Nanobody mutations against MntR

The target is the bacterial transcriptional regulator MntR: MTIRESAEMYLETILVLSEKGAVRAIDIARAMNFSRPSVSVTVHNLEREHYLSISEDSTIKLEPKGLEIAERIYERHKVLSQLLESIGVSKETAAEDACKIEHDISEETFNCIKKAIKKSGLTAKAAPKASAKAKTTSTKKSK

The starting nanobody, numbered sequentially along its chain: DVQLQASGGGSVQAGGSLRLSCVASQNLKPNGIVGWYRQVPGSQRERVALILGINTYYAGSVEGRFTISRDNAKNSIYLQMNNLKPEDSAVYYCRAFENPFYWGQGTQVTVSS

Backbone model:
């Protein structure tokens, strides 16, 4: 895994944590199960490269450069999770496996996955639950 | 699955204003990530504005002129666009990160000089 992939994991984690409120290094360490010193080093490096800023009260905020990356990876996470659920994977396992996949696939592969999901009418039927009205029409005739 | 539908587009003279609305099909997460994007034919979609928790973000080209807001009671997201320029002409989309692959049809904004 490249330094870029590690940075992507941090930036995505910060984006997700930001939904809950202010983010500090301890929140990242807890979320990623990493040591406080290791997280501190990485966060400082990301600040130096302008992916994020750290205010005087130690609150971490994504900068535009970091937000672009975090948003892209977060989209991959949600799309891959939904794809996996749609083929029968449990919600928890789909999220875990999406995390393993989202950094390692090409943009070409991801774009084809998005097209396939869109083509299936997926947002209402992404999960198998919506397929109850699938073409089989059930022998009991729809009423 | 939440789906968002954008509306409020139209034609306006340069310097004018428009307010875009985006209504969700079901309750949005109150602090969920939401945003507005735009696309000119032949280009990639670009982020215009985003709400991320307590923070808001704007593309440099629209900062000071556009304002994103949300009304959780109405499951709606808004984009107030002031001092519009011809380069703001695009199809505008709203998006919630809880269903990030749904873009809908968008709403066309056309700014004449």
């Amino acid at each position: 895994m490249t330094i870029r992939e590690s940075a992507e994991m941090y930036l995505e984690t910060i984006l997700v944590l930001s939904e809950k409120g202010a983010v500090r290094a301890i929140d990242i360490a807890r979320a990623m199960n990493f040591s406080r010193p290791s997280v501190s080093v990485t966060v400082h490096n990301l600040e130096r490269e302008h992916y994020l800023s750290i205010s005087e009260d130690s609150t971490i905020k994504l900068e535009p450069k970091g937000l672009e990356i975090a948003e892209r990876i977060y989209e991959r996470h949600k799309v891959l999770s939904q794809l996996l659920e749609s083929i029968g994977v449990s919600k928890e396992t789909a999220a875990e496996d999406a995390c393993k996949i989202e950094h390692d696939i090409s943009e070409e592969t991801f774009n084809c996955i998005k097209k396939a999901i869109k083509k299936s009418g997926l947002t209402a039927k992404a999960a198998p639950k919506a397929s109850a009205k699938a073409k089989t029409t059930s022998t009991k005739k729809s009423k | 699955d939440v789906q968002l539908q954008a509306s409020g587009g139209g034609s306006v003279q340069a310097g004018g204003s428009l307010r875009l609305s985006c209504v969700a099909s079901q309750n949005l997460k109150p602090n969920g990530i939401v945003g507005w994007y735009r696309q000119v034919p032949g280009s990639q979609r670009e982020r215009v504005a985003l709400i991320l928790g307590i923070n808001t973000y704007y593309a440099g080209s629209v900062e000071g002129r556009f304002t994103i807001s949300r009304d959780n009671a109405k499951n709606s997201i808004y984009l107030q666009m002031n001092n519009l320029k011809p380069e703001d002409s695009a199809v505008y989309y709203c998006r919630a990160f809880e269903n990030p692959f749904y873009w809908g049809q968008g709403t066309q904004v056309t700014v004449s000089s």

All structures and outcomes here are computed predictions, not measurements of binding.

Q: What happens when the starting nanobody gets two CDR2 mutations, L to F at position 50 and Y to D at position 57?

A: The predicted effect is strongly negative. The binder's L50 and Y57 both lay against target L67, and Y57 also met target K61 and hydrogen-bonded to the backbone of target L62. The mutant cannot be placed reliably. Aspartate offers little to a hydrophobic patch and phenylalanine may crowd it, but their effects cannot be separated.

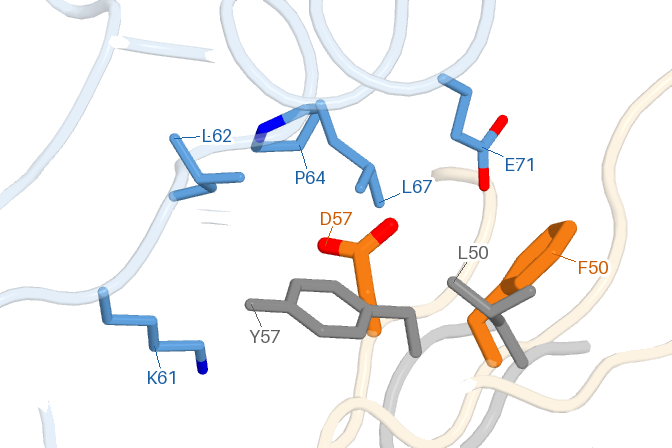
Y to D at position 57 and L to F at position 50 near target K61, L62 and L67, with old side chains gray, new ones orange and target residues blue. Only one of the repeated predictions is pictured each time, with dashes for its possible hydrogen bonds; some don't hold up in repeat predictions, and the text doesn't count them.

Q: What about L to M at position 52, in CDR2?

A: This is expected to reduce affinity. The binder's L52 rested on target L15 and S18, and with methionine the binding position becomes uncertain. Both side chains are hydrophobic, so leucine's compact, branched shape may be what suits this helix surface.

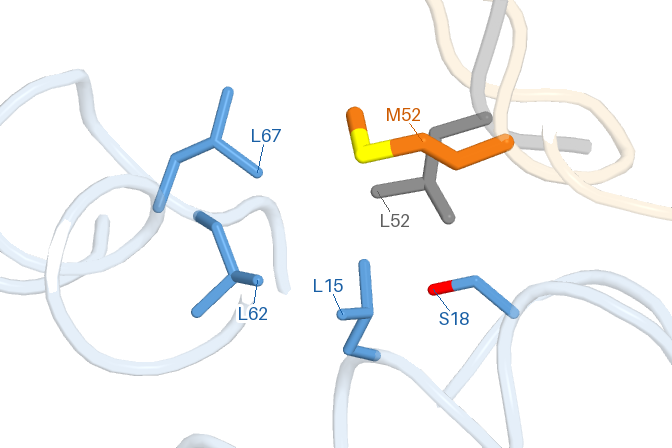
L to M at position 52, with target L15, S18, L62 and L67.

Q: How does R to H at position 95, in CDR3, fare?

A: Its predicted effect is negative. The binder's R95 made salt bridges with target E71 and E75, and no dependable complex emerges with histidine. Shorter and mostly uncharged at neutral pH, histidine is probably a poor partner for these glutamates.

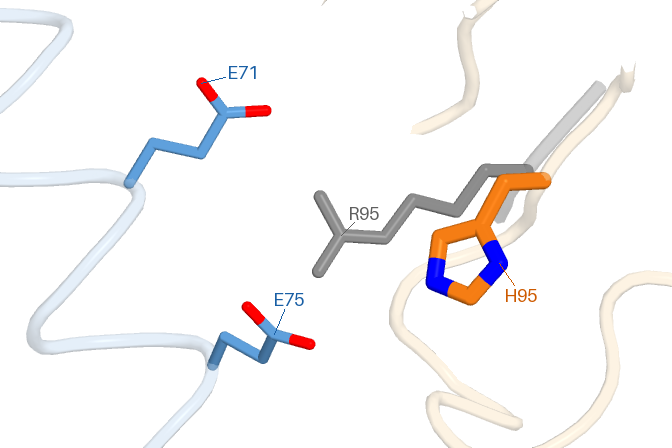
R to H at position 95, with target E71 and E75.

Q: What comes of N to V at position 55, in CDR2, with Y to N at position 102, in CDR3?

A: The pair is expected to reduce affinity sharply. The binder's N55 only grazed target K61, and its Y102 had no lasting contact, yet the mutant has no well-defined placement. The contacts do not explain this, and neither mutation can be singled out.

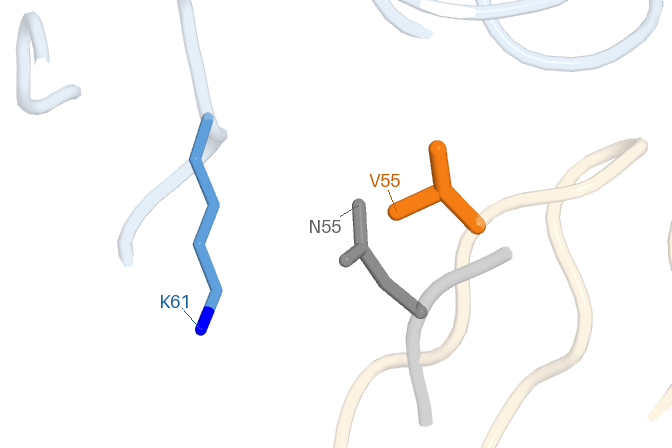
N to V at position 55, with target K61.

Q: What does Y to F at position 57 do?

A: It is expected to reduce affinity. The binder's tyrosine lay against target K61 and L67 and hydrogen-bonded to the backbone of target L62. Phenylalanine keeps the ring but lacks the hydroxyl, and the complex becomes uncertain, which suggests that the hydroxyl helps seat CDR2.

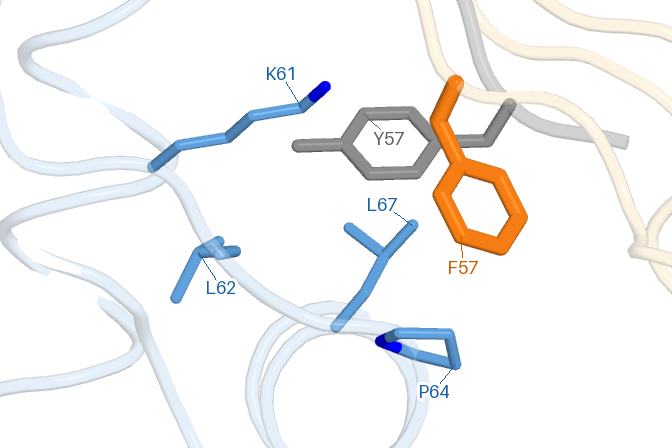
Y to F at position 57, with target K61, L62, P64 and L67.

Q: And E to L at position 98, in CDR3?

A: The predicted effect is strongly positive, and this mutant becomes the best design so far. Neither side chain holds a contact with the target, but the nanobody shifts. Its I33 moves from target L15 and E19 to Y74, its L52 gains target E19, and its N55 hydrogen-bonds to the backbone of target S18. Binder K29 also leaves the like charge of target K78. Removing a negative charge may ease the approach to a glutamate-rich helix, or may reshape the loop; either cause would be indirect.

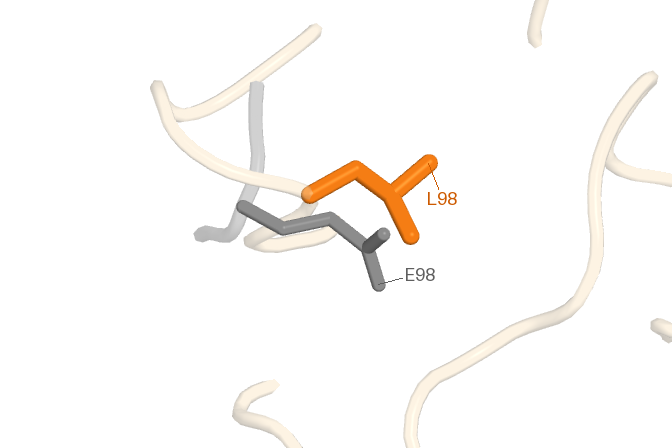
E to L at position 98, with the old binder laid onto the new pose and no target residue close enough to draw.

Q: With L98 in place, what does I to P at position 54, in CDR2, do?

A: The predicted effect is neutral, and the mutation is not kept. The binder's isoleucine touched G21 in a target loop, while proline touches both K20 and G21. Meanwhile binder Y57 loses its packing with target L62 and L67, so gain and loss may cancel.

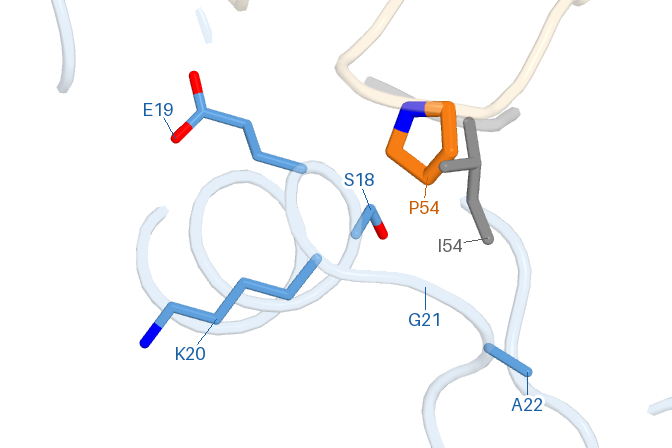
I to P at position 54, with target residues S18 through A22.

Q: What follows from R to Q at position 95 together with F to L at position 101, both in CDR3?

A: A large reduction in affinity is expected. The binder's R95 formed a salt bridge with target E71, while its F101 lay against target E71 and E75 and hydrogen-bonded to E75 through its own backbone. The mutant finds no reliable placement. It gives up both a charge and an aromatic ring facing the same helix, and either loss could matter.

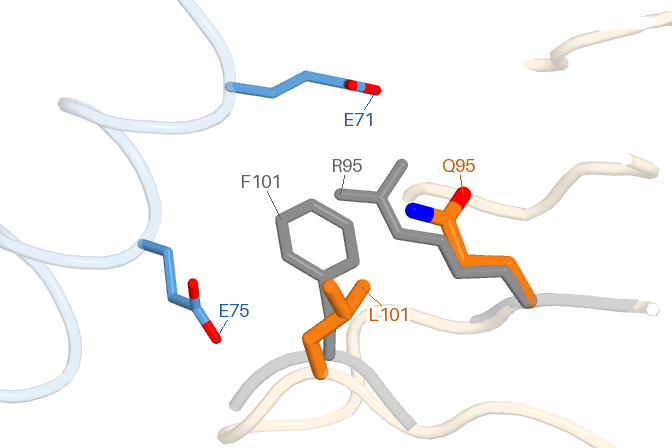
F to L at position 101 and R to Q at position 95, laid onto the earlier design's pose, with target E71 and E75.

Q: How does Y to R at position 57 turn out?

A: Its predicted effect is strongly negative. The binder's ring sat against target K61, L62 and L67, and with arginine the arrangement of the two proteins is unclear. A flexible, charged side chain probably covers the leucines poorly, and the lysine may repel it.

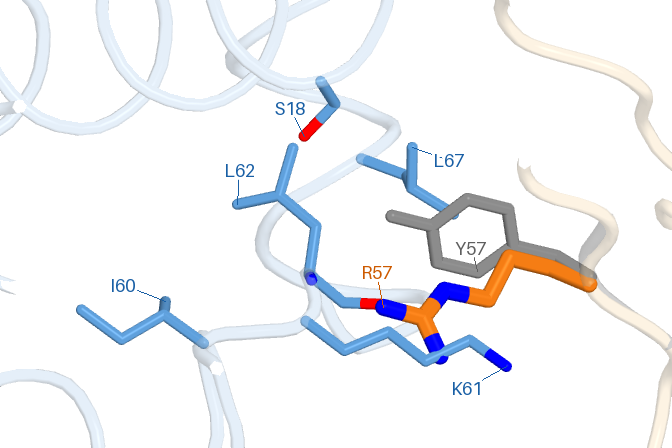
Y to R at position 57, laid onto the earlier design's pose, with target K61, L62 and L67.

Q: What about N to Q at position 55?

A: Predicted affinity is essentially unchanged, so N55 stays. The binder's asparagine hydrogen-bonded to the backbone of target S18, and the longer glutamine reaches the backbone of target G21 instead. One amide bond to the main chain seems about as useful as the other.

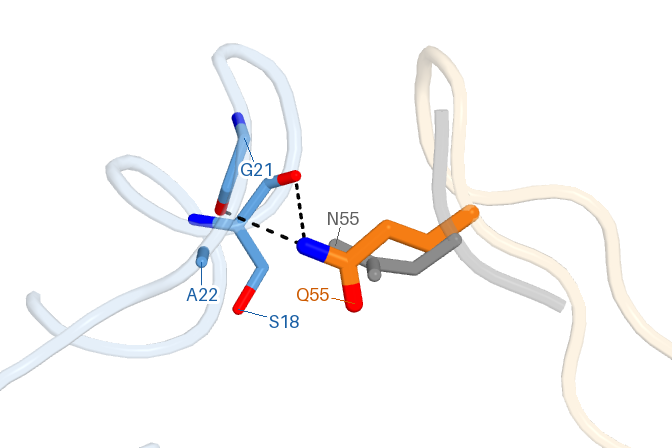
N to Q at position 55, with target S18, G21 and A22.

Q: What is the effect of F to A at position 97, in CDR3?

A: It is expected to reduce affinity. The binder's phenylalanine spread across target Y74, E75 and K78, whereas alanine only brushes Y74. The nanobody shifts: its I33 trades target Y74 for E19, its N55 meets target K61, and its L52 and I54 lose target E19 and G21 respectively. A methyl group seems too small to cover this stretch of helix.

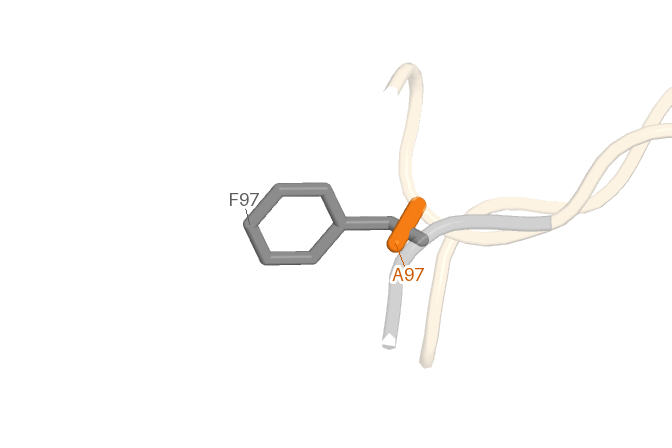
F to A at position 97, with the old binder laid onto the new pose and no target residue close enough to draw.

Q: How does N to R at position 55 compare?

A: The predicted effect is negative. In place of asparagine's bond to the backbone of target S18, arginine lies against target S18 and G21 and bonds to the G21 backbone. Binder Y57 loses contact with target L62. Glutamine made the same switch of partner at no apparent cost, so arginine's bulk or charge is the likelier problem.

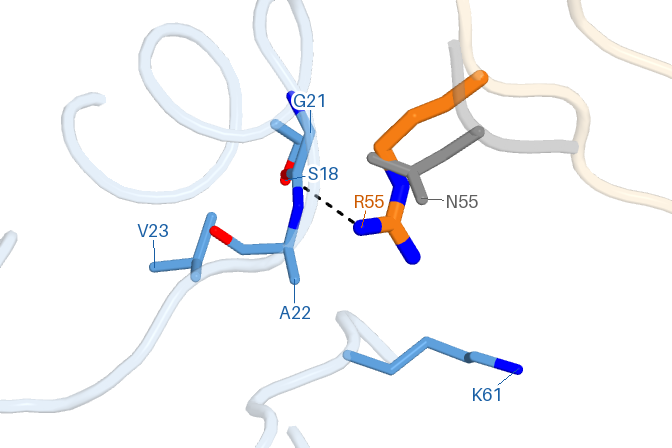
N to R at position 55, with target S18, G21, A22 and K61.

Q: What happens with P to Q at position 100, in CDR3?

A: This is expected to enhance affinity, and Q100 joins L98 in the best design so far. The binder's proline touched target E75 and K114, and glutamine keeps only E75. The gains lie in CDR1, where K29 forms a salt bridge with target E19 and a hydrogen bond with target Y74, and I33 regains target L15. In CDR2, L52 loses target E19, I54 loses target G21, and N55 gives up its bond to target S18. Removing proline's constraint may let the loops settle differently.

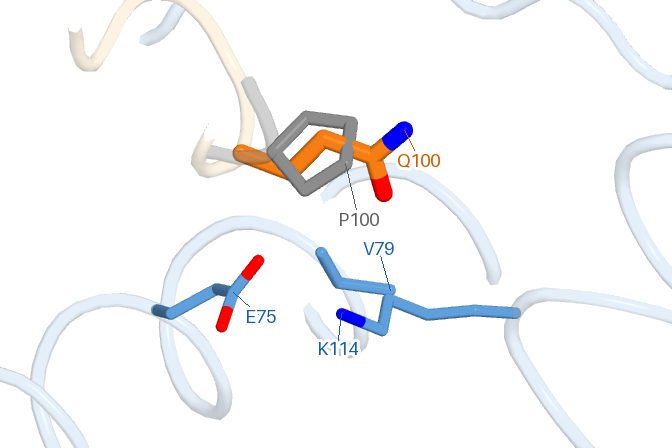
P to Q at position 100, with target E75, V79 and K114.

Q: What does Y do in place of R at position 95?

A: It is expected to reduce affinity greatly. The binder's arginine was paired with target E71, and the mutant has no trustworthy binding position. Tyrosine can donate a hydrogen bond but cannot make a salt bridge. Like histidine and glutamine, it lacks the long, positively charged side chain that this site appears to need.

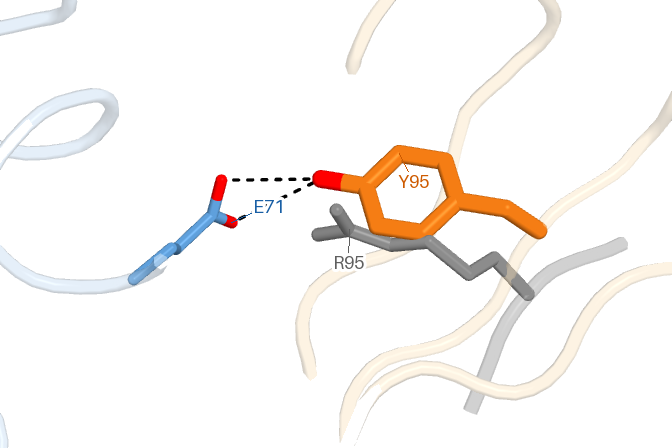
R to Y at position 95, with target E71.

Q: What if I to P at position 54 is combined with F to M at position 97?

A: The predicted effect is positive, and both mutations enter the best design so far. The binder's position 54 moves from target A22 to G21. Its M97 covers target Y74, E75 and K78 just as phenylalanine did, so a long hydrophobic side chain can stand in for the ring. Proline alone was neutral in an earlier design, but the background has changed and methionine is not tried alone, so the gain belongs to the pair.

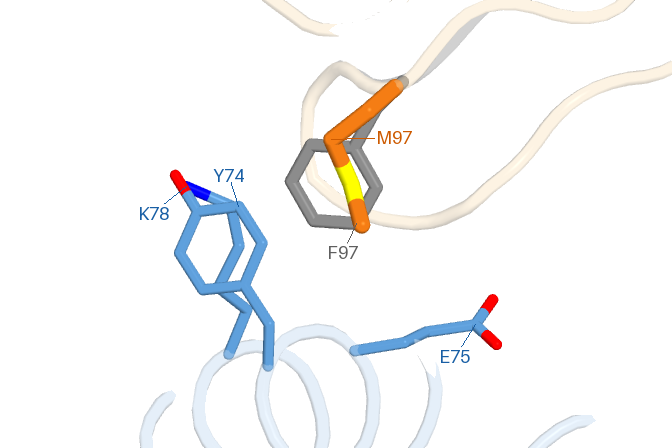
F to M at position 97, with target Y74, E75 and K78.

Q: How does L to S at position 50 fare?

A: It is expected to enhance affinity, and S50 is carried forward. The binder's leucine rested on target L67, whereas serine makes no persistent contact. Binder I33 leaves target L15 and Y74 and settles against L67 and E71. The smaller side chain may make room for I33, so that L67 stays covered.

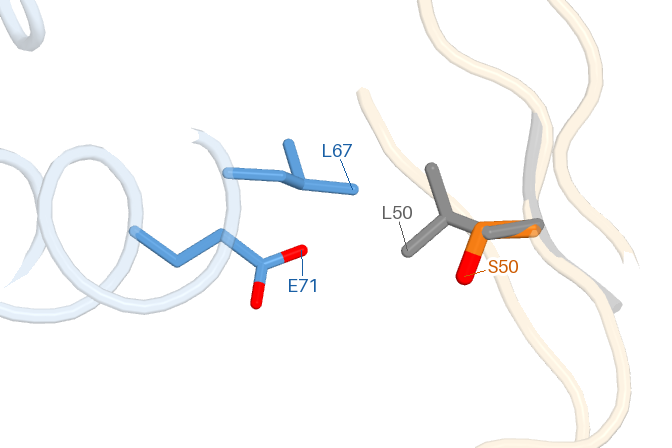
L to S at position 50, with target L67 and E71.

Q: What comes of Y to E at position 57?

A: The predicted effect is strongly negative. The binder's glutamate still touches target K61 and makes a salt bridge with it, and binder N31 gains a hydrogen bond to the backbone of target E19. However, tyrosine's packing with target L62 and L67 and its bond to the L62 backbone are gone, and the new charge sits near target E63. An exposed salt bridge apparently cannot replace the ring and hydroxyl.

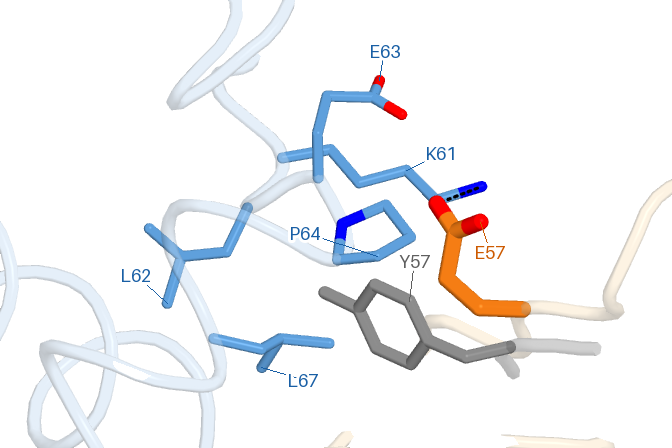
Y to E at position 57, with target K61, L62, E63 and L67.

Q: Which design is best overall?

A: It carries L to S at position 50, I to P at position 54, F to M at position 97, E to L at position 98 and P to Q at position 100. Its interface is modelled with confidence, and its expected affinity is far above that of the starting nanobody.

Its sequence is: DVQLQASGGGSVQAGGSLRLSCVASQNLKPNGIVGWYRQVPGSQRERVASILGPNTYYAGSVEGRFTISRDNAKNSIYLQMNNLKPEDSAVYYCRAMLNQFYWGQGTQVTVSS

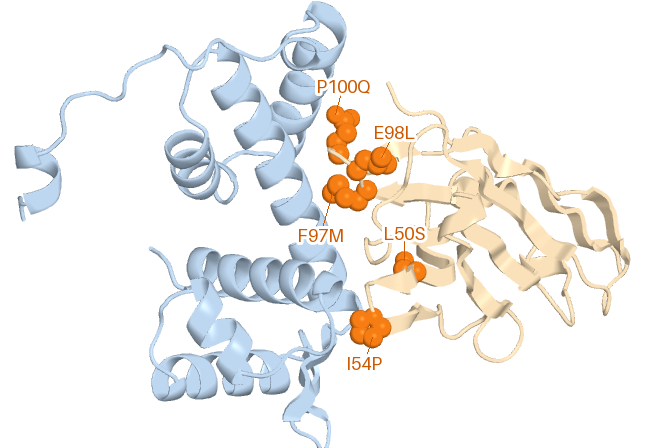
The whole final complex, with the target pale blue, the binder pale orange and side chains that differ from the start as orange spheres.

Q: What does MntR want from a binder?

A: The predictions favor tyrosine at binder position 57, against target K61, L62 and L67, and arginine at position 95, paired with target E71. Every mutant that replaces either is expected to lose affinity. They also favor leucine over methionine at position 52, on target L15 and S18, and a sizeable hydrophobic side chain at position 97, across target Y74, E75 and K78. Binder F101 on target E71 and E75, and binder K29 and R47 in salt bridges with target E19 and E71 respectively, also carry the modelled interface, though none is tested alone.

Around these, the predictions favor a small serine at position 50, leucine over glutamate at 98 and glutamine over proline at 100, all apparently acting through contacts elsewhere. Position 54 accepts proline, and position 55 either amide. They argue against a charge or a missing hydroxyl at 57, loss of the charge at 95, alanine at 97 and arginine at 55.